# A helical minibinder against a bacterial TetR family regulator

The starting design is a 67-residue minibinder that lays two helices against a bacterial TetR family transcriptional regulator. All structures and binding outcomes described here are computed, not measured in a laboratory.

Target sequence: MEAFQRQQFDLLLMMATERFVERIVERCAGPESALTRLRADPQGEGIWLDRFVTAIFQDFLLDNPAGACFVLQALSGRALPSPPAGKIEAMLQTMARQAFAELLLLRSEEALEQMIGYS

Starting binder sequence: SKARVIIIIKNFEKLKEEFKEEFKEEIDEEEDEEEDEEELERENEIFEETIEAFEKAIEWLRKTYLR

Here is the predicted structure of the unmutated complex.
């Protein structure tokens, strides 16, 4: 796996995690409440995960084949050819968004635990 | 947590298997429609890299969080 591509993805994921944690801490009125809600809802429906991931993908121009490729290339460490428009493209985008969302939840849980002193 | 990592791994395996199934159906349809050989080859390359990406991500999660 190429360390450079993974490093760029890790930076994006770190920035997204900081934004997401800040948002849910504010809306849940504290990091303890946020962590409790995150653990009780693995799909993140009660912490606005889907809307947040959509906004991140829009803000960083990932709502397209290049964005799906960026995520998948970071995970594999290899370049991907550009997919043709259509069903394959849509499947790749769905997979990329889901993978990003799952990693975002993991990193957010870790960040919240660190904020409240769990070790 | 380890529990969340186990869930993520299961979800990644599920996505990988769903992608294999959907991709095979799509390629079968394109072969019936006499799609461009160059395009089909490109799509097969995307398939292989996508599967590898999910397998590497799963391996990384296990090594990093479940060790």
């Amino acid at each position: 796996m190429e360390a450079f591509q993974r490093q760029q993805f890790d930076l994006l994921l770190m920035m997204a995690t900081e934004r997401f944690v800040e948002r849910i801490v504010e809306r849940c009125a504290g990091p303890e409440s946020a962590l409790t809600r995150l653990r009780a809802d693995p799909q993140g429906e009660g912490i606005w995960l889907d809307r947040f991931v959509t906004a991140i993908f829009q803000d960083f121009l990932l709502d397209n084949p290049a964005g799906a490729c960026f995520v998948l290339q970071a995970l594999s460490g290899r370049a991907l050819p550009s997919p043709p428009a259509g069903k394959i493209e849509a499947m790749l985008q769905t997979m990329a968004r889901q993978a990003f969302a799952e990693l975002l939840l993991l990193r957010s849980e870790e960040a919240l635990e660190q904020m409240i002193g769990y070790s | 947590s380890k529990a969340r990592v186990i869930i993520i791994i299961k979800n990644f395996e599920k996505l990988k298997e769903e992608f294999k199934e959907e991709f095979k159906e799509e390629i079968d349809e394109e072969e019936d429609e006499e799609e461009d050989e160059e395009e089909l080859e490109r799509e097969n390359e995307i398939f292989e890299e996508t599967i590898e990406a999910f397998e590497k991500a799963i391996e990384w999660l296990r090594k990093t969080y479940l060790r």

On the binder's first helix, Arg4 forms a salt bridge with target Glu109, and Asn11 hydrogen-bonds to target Glu102. Binder Phe12, Phe19 and Phe23 lie along the target helix bearing Ala99, Met95 and Ile88. The second binder helix runs from the target's proline-rich loop, past its Leu72 and Leu75, to its Glu110. Each variant is compared with the incumbent, the best design so far.

## F23S and W60I

Binder Phe23 rests on target Ile88, while binder Trp60 only grazes target Arg6. The variant ranks lower and is set aside. The model cannot place it reliably. Lost hydrophobic cover on Ile88 is a plausible cause, but either mutation could be responsible.

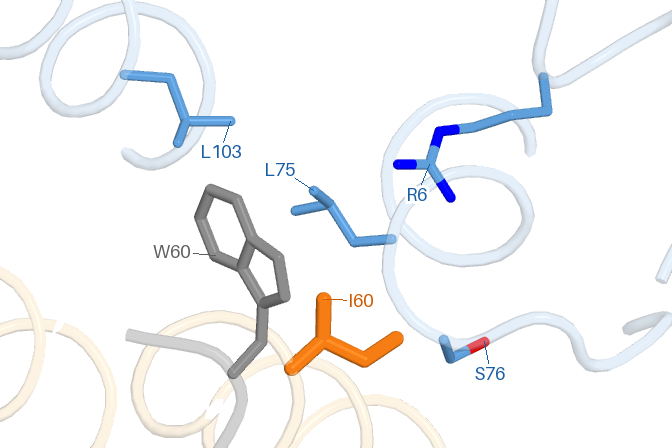
W60I near target Arg6, Leu75, Ser76 and Leu103, with the old side chain gray, the new one orange and target residues blue. These views use one predicted model apiece and draw its polar contacts as dashes; the discussion ignores those that don't recur across predictions.

## F12Q, F19L and E39K

Binder Phe12 touches target Ala99 and Glu102, Phe19 covers target Met91, Leu92 and Met95, and Glu39 meets target Pro84. By the model, this variant is far less likely to bind, and no dependable pose emerges. Removing both rings may strip too much nonpolar surface from the first helix, though the charge reversal could also contribute.

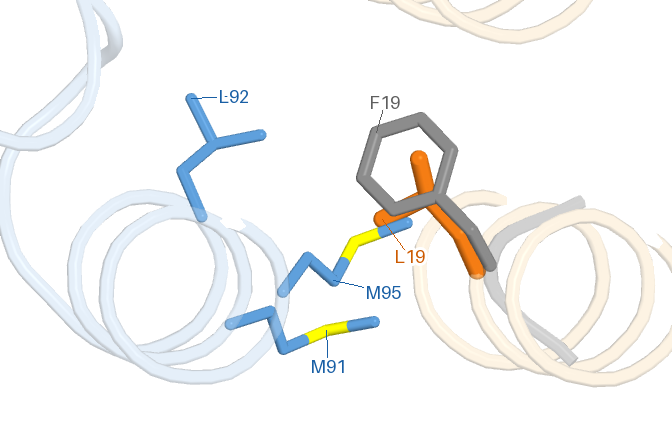
F19L beside target Met91, Leu92 and Met95.

## F19R and F54Y

Both binder phenylalanines contact target Met95, with Phe19 also on target Met91 and Leu92, and Phe54 on target Leu72. The pair comes out far behind in the prediction, its placement uncertain. A charge and a hydroxyl are both costly to bury without partners, which may explain their joint effect on this nonpolar patch.

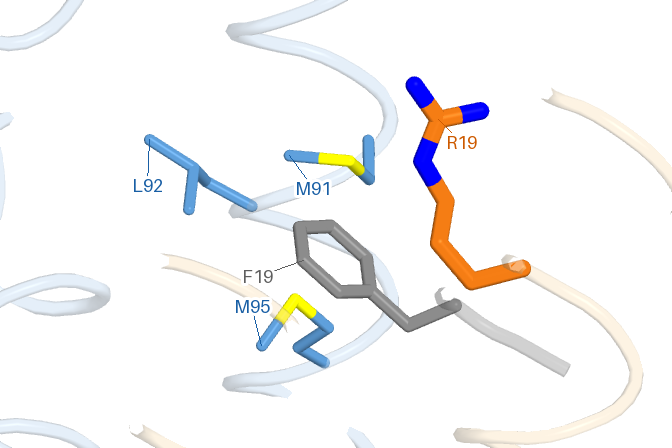
F19R beside target Met91, Leu92 and Met95.

## I46E

Binder Ile46 sits against target Pro81, Pro83 and Leu92. With glutamate there, the design is expected to be a weaker binder. No reliable structure results, but proline rings and leucine probably offer a carboxylate little in exchange for the water it sheds.

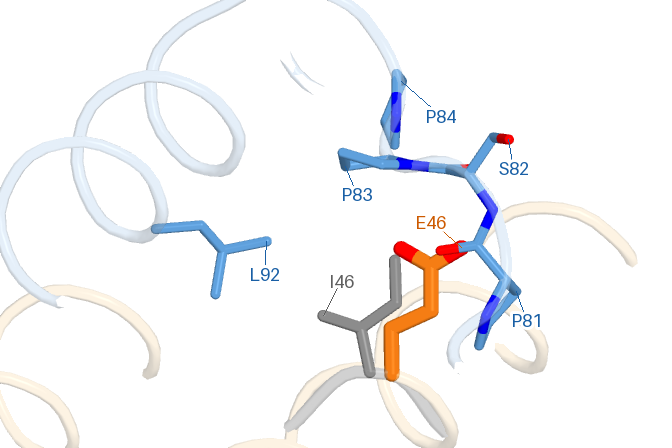
I46E, laid onto the earlier design's pose, near target Pro81, Pro83, Pro84 and Leu92.

## F19L

Here binder Phe19, which covers target Met91, Leu92 and Met95, changes alone. The variant is predicted to bind more weakly. Leu19 touches target Ile88 instead, and binder Asn11 and Phe12 stop packing against target Glu102. New contacts, including a salt bridge from binder Glu22 to target Lys87, apparently do not compensate. The branched side chain may seat the helix less favorably.

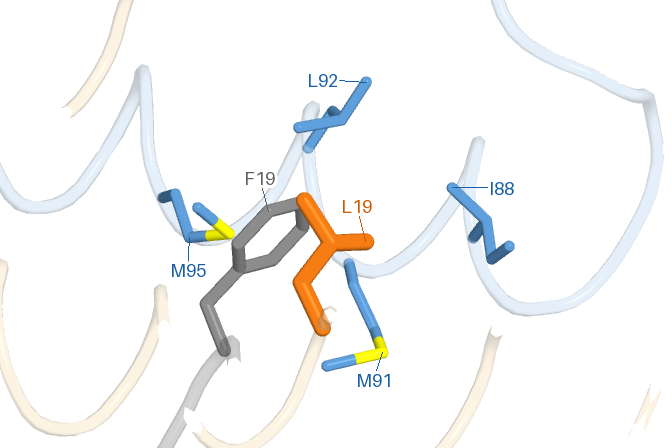
F19L among target Ile88, Met91, Leu92 and Met95.

## L15E and F54M

Binder Leu15 leans on target Gln98, and Phe54 on target Leu72 and Met95. This variant ranks lower and has no trustworthy pose. The new glutamate might repel target Glu102, or flexible methionine might fill the ring's space poorly; the two effects cannot be separated.

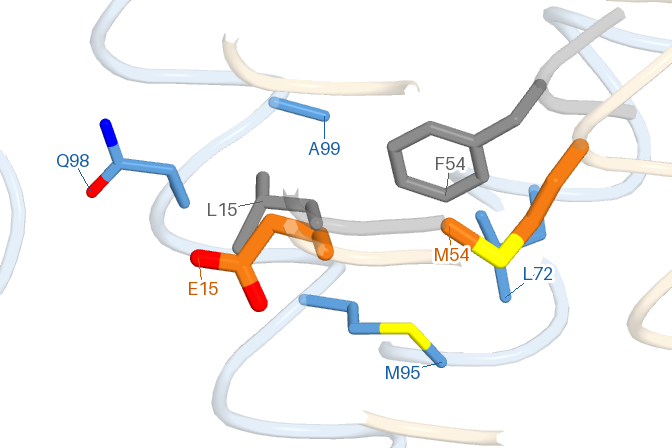
F54M and L15E with target Leu72, Met95, Gln98 and Ala99.

## Y65E

Binder Tyr65 lies against target Leu106 and Glu110, hydrogen-bonding to the latter. The mutation makes binding less likely, by the model, so the starting design remains the incumbent. Although the new geometry is uncertain, glutamate presumably gives up the ring's packing and brings a like charge toward Glu110.

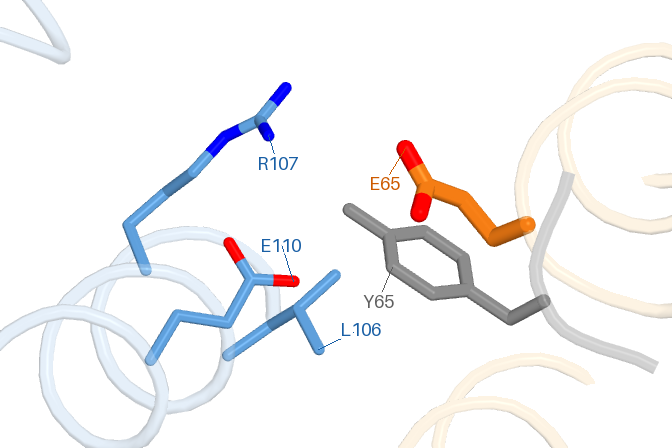
Y65E near target Leu106, Arg107 and Glu110.

## L15Y and E26D

Binder Leu15 contacts target Gln98, while Glu26 contacts target Lys87 and Ile88. The variant comes out ahead in the prediction and becomes the incumbent. Tyr15 reaches target Met95 and hydrogen-bonds to target Glu102, whereas the shorter Asp26 only brushes its neighbors. Binder Phe19 shifts from target Met91 toward Ile88. Tyrosine seems suited to this border between nonpolar and acidic surface, though neither mutation is tested alone.

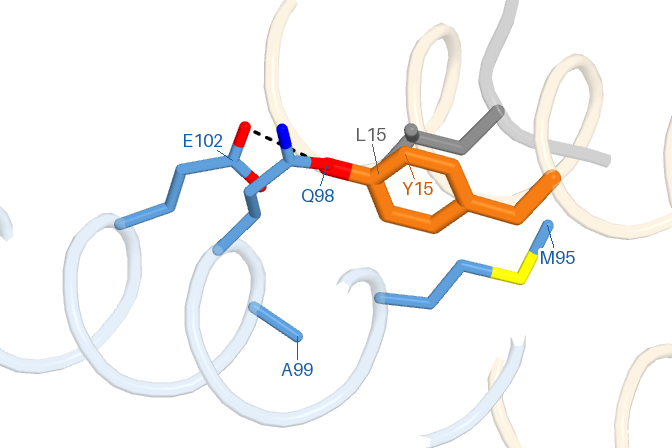
L15Y with target Met95, Gln98, Ala99 and Glu102.

## F19R and D26E

Binder Phe19 now rests on target Ile88 and Leu92, and Asp26 lightly touches target Lys87 and Ile88. Predicted binding is much weaker. Arg19 lies against target Ile88 and Met91, while Glu26 makes no lasting contact. Farther along, binder Arg4 switches its salt bridge from target Glu109 to Glu102, and binder Asn11 loses its hydrogen bond. A charge on the nonpolar patch may disturb the whole helix, a reading that fits both F19R variants without being isolated by either.

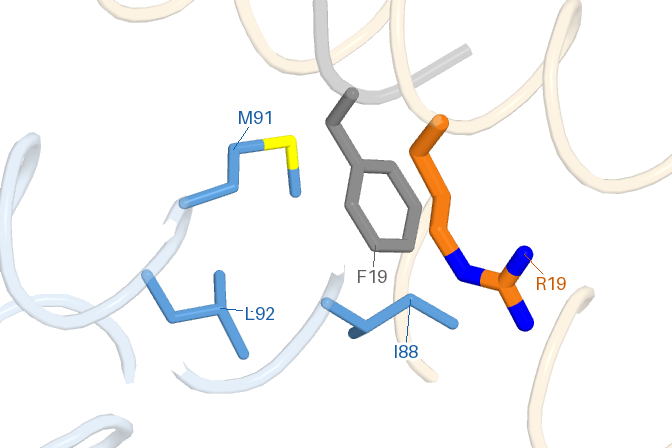
F19R beside target Ile88, Met91 and Leu92.

## E49F

In the incumbent, binder Glu49 skims target Ala79, Leu80 and Pro81. The phenylalanine variant is predicted to bind more tightly and is carried forward. Its ring nestles among target Leu72, Gln73, Ser76, Arg78, Ala79 and Leu80. The pose shifts, and binder Arg4 gains a hydrogen bond to the backbone of target Leu38. This corner, where a target helix turns into a loop, probably rewards burial of a broad nonpolar side chain.

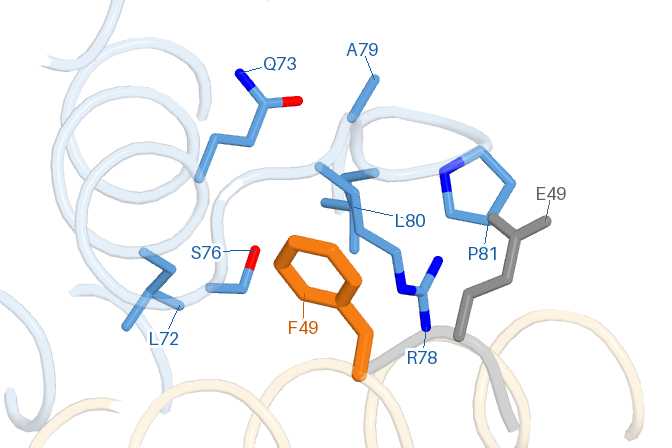
E49F among target Leu72, Gln73, Ser76 and Arg78 through Pro81.

## E35K

Binder Glu35 sits in the loop between the helices, with no persistent target contact. Reversing its charge leaves the ranking essentially unchanged, and the incumbent stays. Lys35 also finds no partner, presumably because it faces solvent.

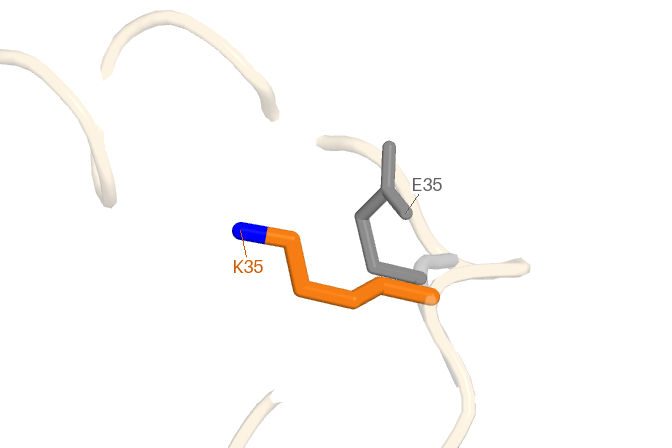
E35K, with no target residue close enough to draw.

## E22K

Binder Glu22 lies against target Met91. The variant comes out about level in the prediction and is not adopted. Lys22 keeps the same contact, suggesting that methionine meets the hydrocarbon stem common to both side chains and that the terminal charge matters little.

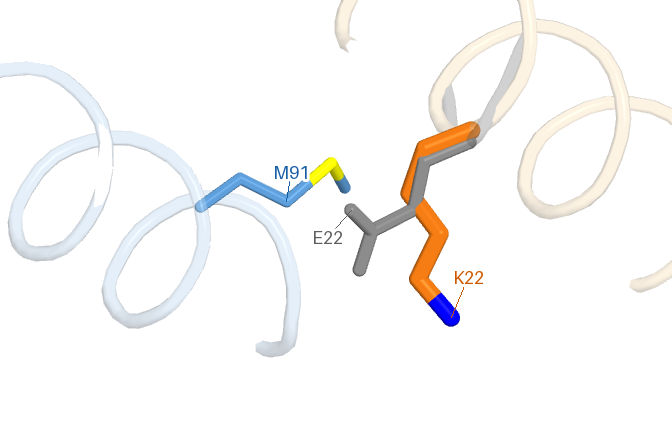
E22K beside target Met91.

## E45S and F49Q

Binder Glu45 grazes target Pro81, while Phe49 fills the corner between target Leu72 and Leu80. This variant is expected to be a much weaker binder. Ser45 still grazes the proline, but Gln49 retains only target Arg78 and Leu80. Loss of the ring's packing is the likely reason, consistent with E49F alone, although a contribution from E45S cannot be excluded.

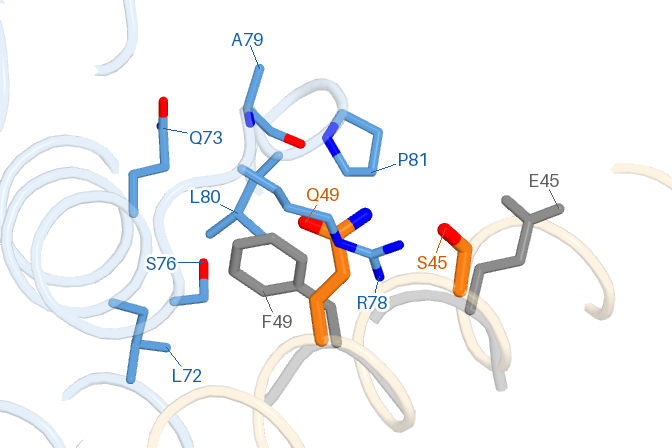
F49Q and E45S with target Leu72, Gln73, Ser76 and Arg78 through Pro81.

## L61A

Binder Leu61 makes only glancing contact with target Leu103 and Leu106. The alanine variant ranks lower and is dropped. Ala61 has no stable target contact, while binder Thr50 gains one with target Met95. These small changes do not readily explain the result; leucine may shield the interface edge or support the binder's fold.

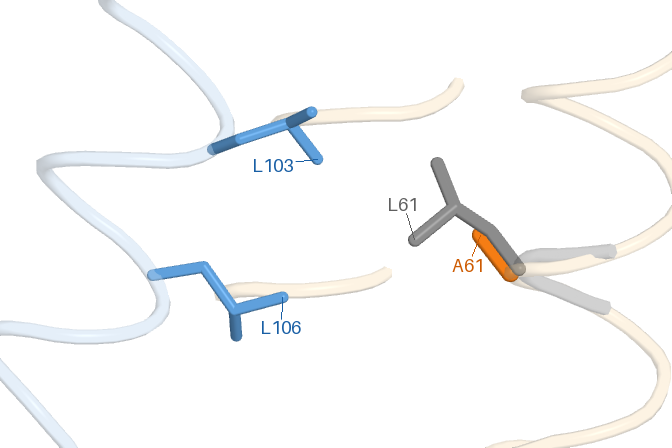
L61A near target Leu103 and Leu106.

## I8V, K16V and K56N

Binder Ile8 touches target Glu102 and Leu106, and Lys16 brushes target Met95. Binder Lys56 hydrogen-bonds to the backbone of target Ser76, close to the like charge of target Arg78. Together the mutations make binding more likely, by the model, and all three are kept.

Val8 retains only the Glu102 contact, Val16 remains peripheral, and Asn56 hydrogen-bonds to the backbone of target Leu75. Binder Thr50 gains packing on target Leu72 and Met95, as does binder Ala53 on Leu75. Relief of charge repulsion may let the second helix settle closer, but the gain belongs to the set.

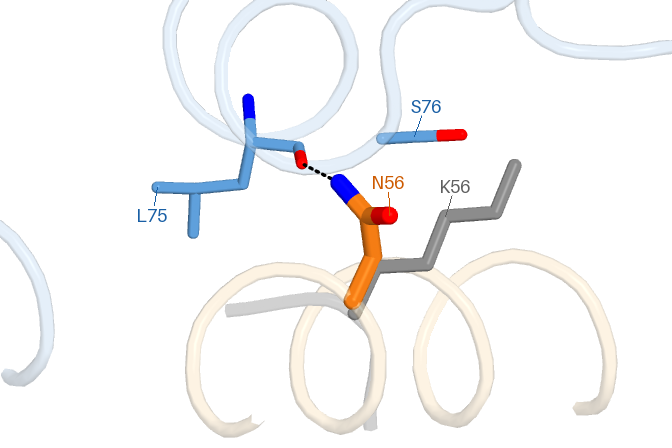
K56N beside target Leu75 and Ser76.

## F19G

In this incumbent, binder Phe19 contacts target Met91 and Met95. With the side chain removed, the design ranks about the same, and the incumbent is retained. Gly19 scarcely reaches either methionine, and binder Tyr15 loses target Met95. However, binder Phe23 and Phe47 gain contact with target Met91, and Phe47 with target Ile88 too. Neighboring rings may compensate for an empty site more easily than for an ill-fitting leucine or arginine, although those were tried in earlier backgrounds.

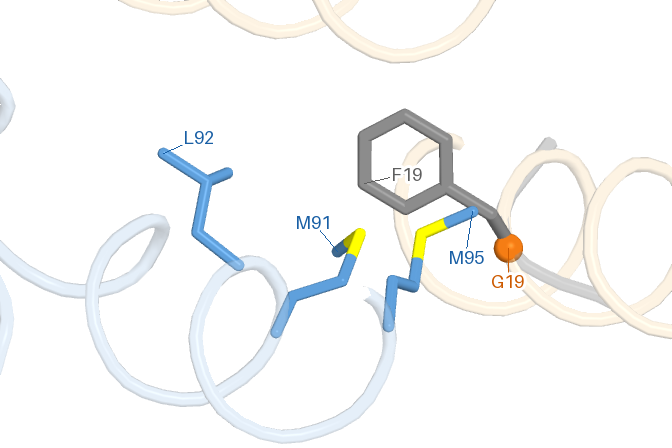
F19G beside target Met91, Leu92 and Met95.

## The design with I8V, L15Y, K16V, E26D, E49F and K56N

The best design overall carries these six mutations. It ranks far higher than the starting design, and its interface is predicted with confidence.

Final binder sequence: SKARVIIVIKNFEKYVEEFKEEFKEDIDEEEDEEEDEEELERENEIFEFTIEAFENAIEWLRKTYLR

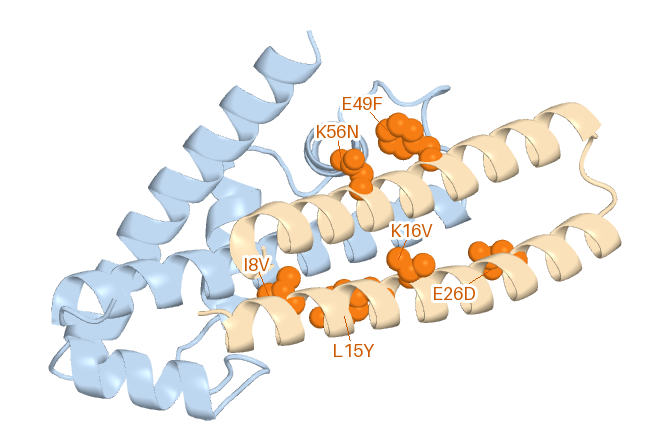
The whole final complex, with the target pale blue, the binder pale orange and side chains that differ from the start as orange spheres.

## What this target wants from a binder

The predictions favor nonpolar cover over target Leu72, Ile88, Met91, Leu92 and Met95. On the binder, single mutations support phenylalanine at 49 in the helix-loop corner, a hydrophobic residue at 46, leucine over alanine at 61, and tyrosine at 65 beside target Glu110. Binder Phe12, Phe23 and Phe54 extend the packing, though each was changed only in combination. At binder position 19, phenylalanine is favored over leucine in the starting design, yet glycine is tolerated in the final one.

Around this core, the favored design places matched polar groups. Binder Asn11 and Tyr15 hydrogen-bond to target Glu102, and neutral Asn56 to the target backbone. Binder Arg4, Glu29 and Glu52 form salt bridges with target Glu109, Lys87 and Arg78, respectively.

The predictions disfavor glutamate at binder positions 46 and 65, the polar residues tried at 49, and combinations containing arginine at 19. Charge reversal at binder position 22 or 35 makes little predicted difference.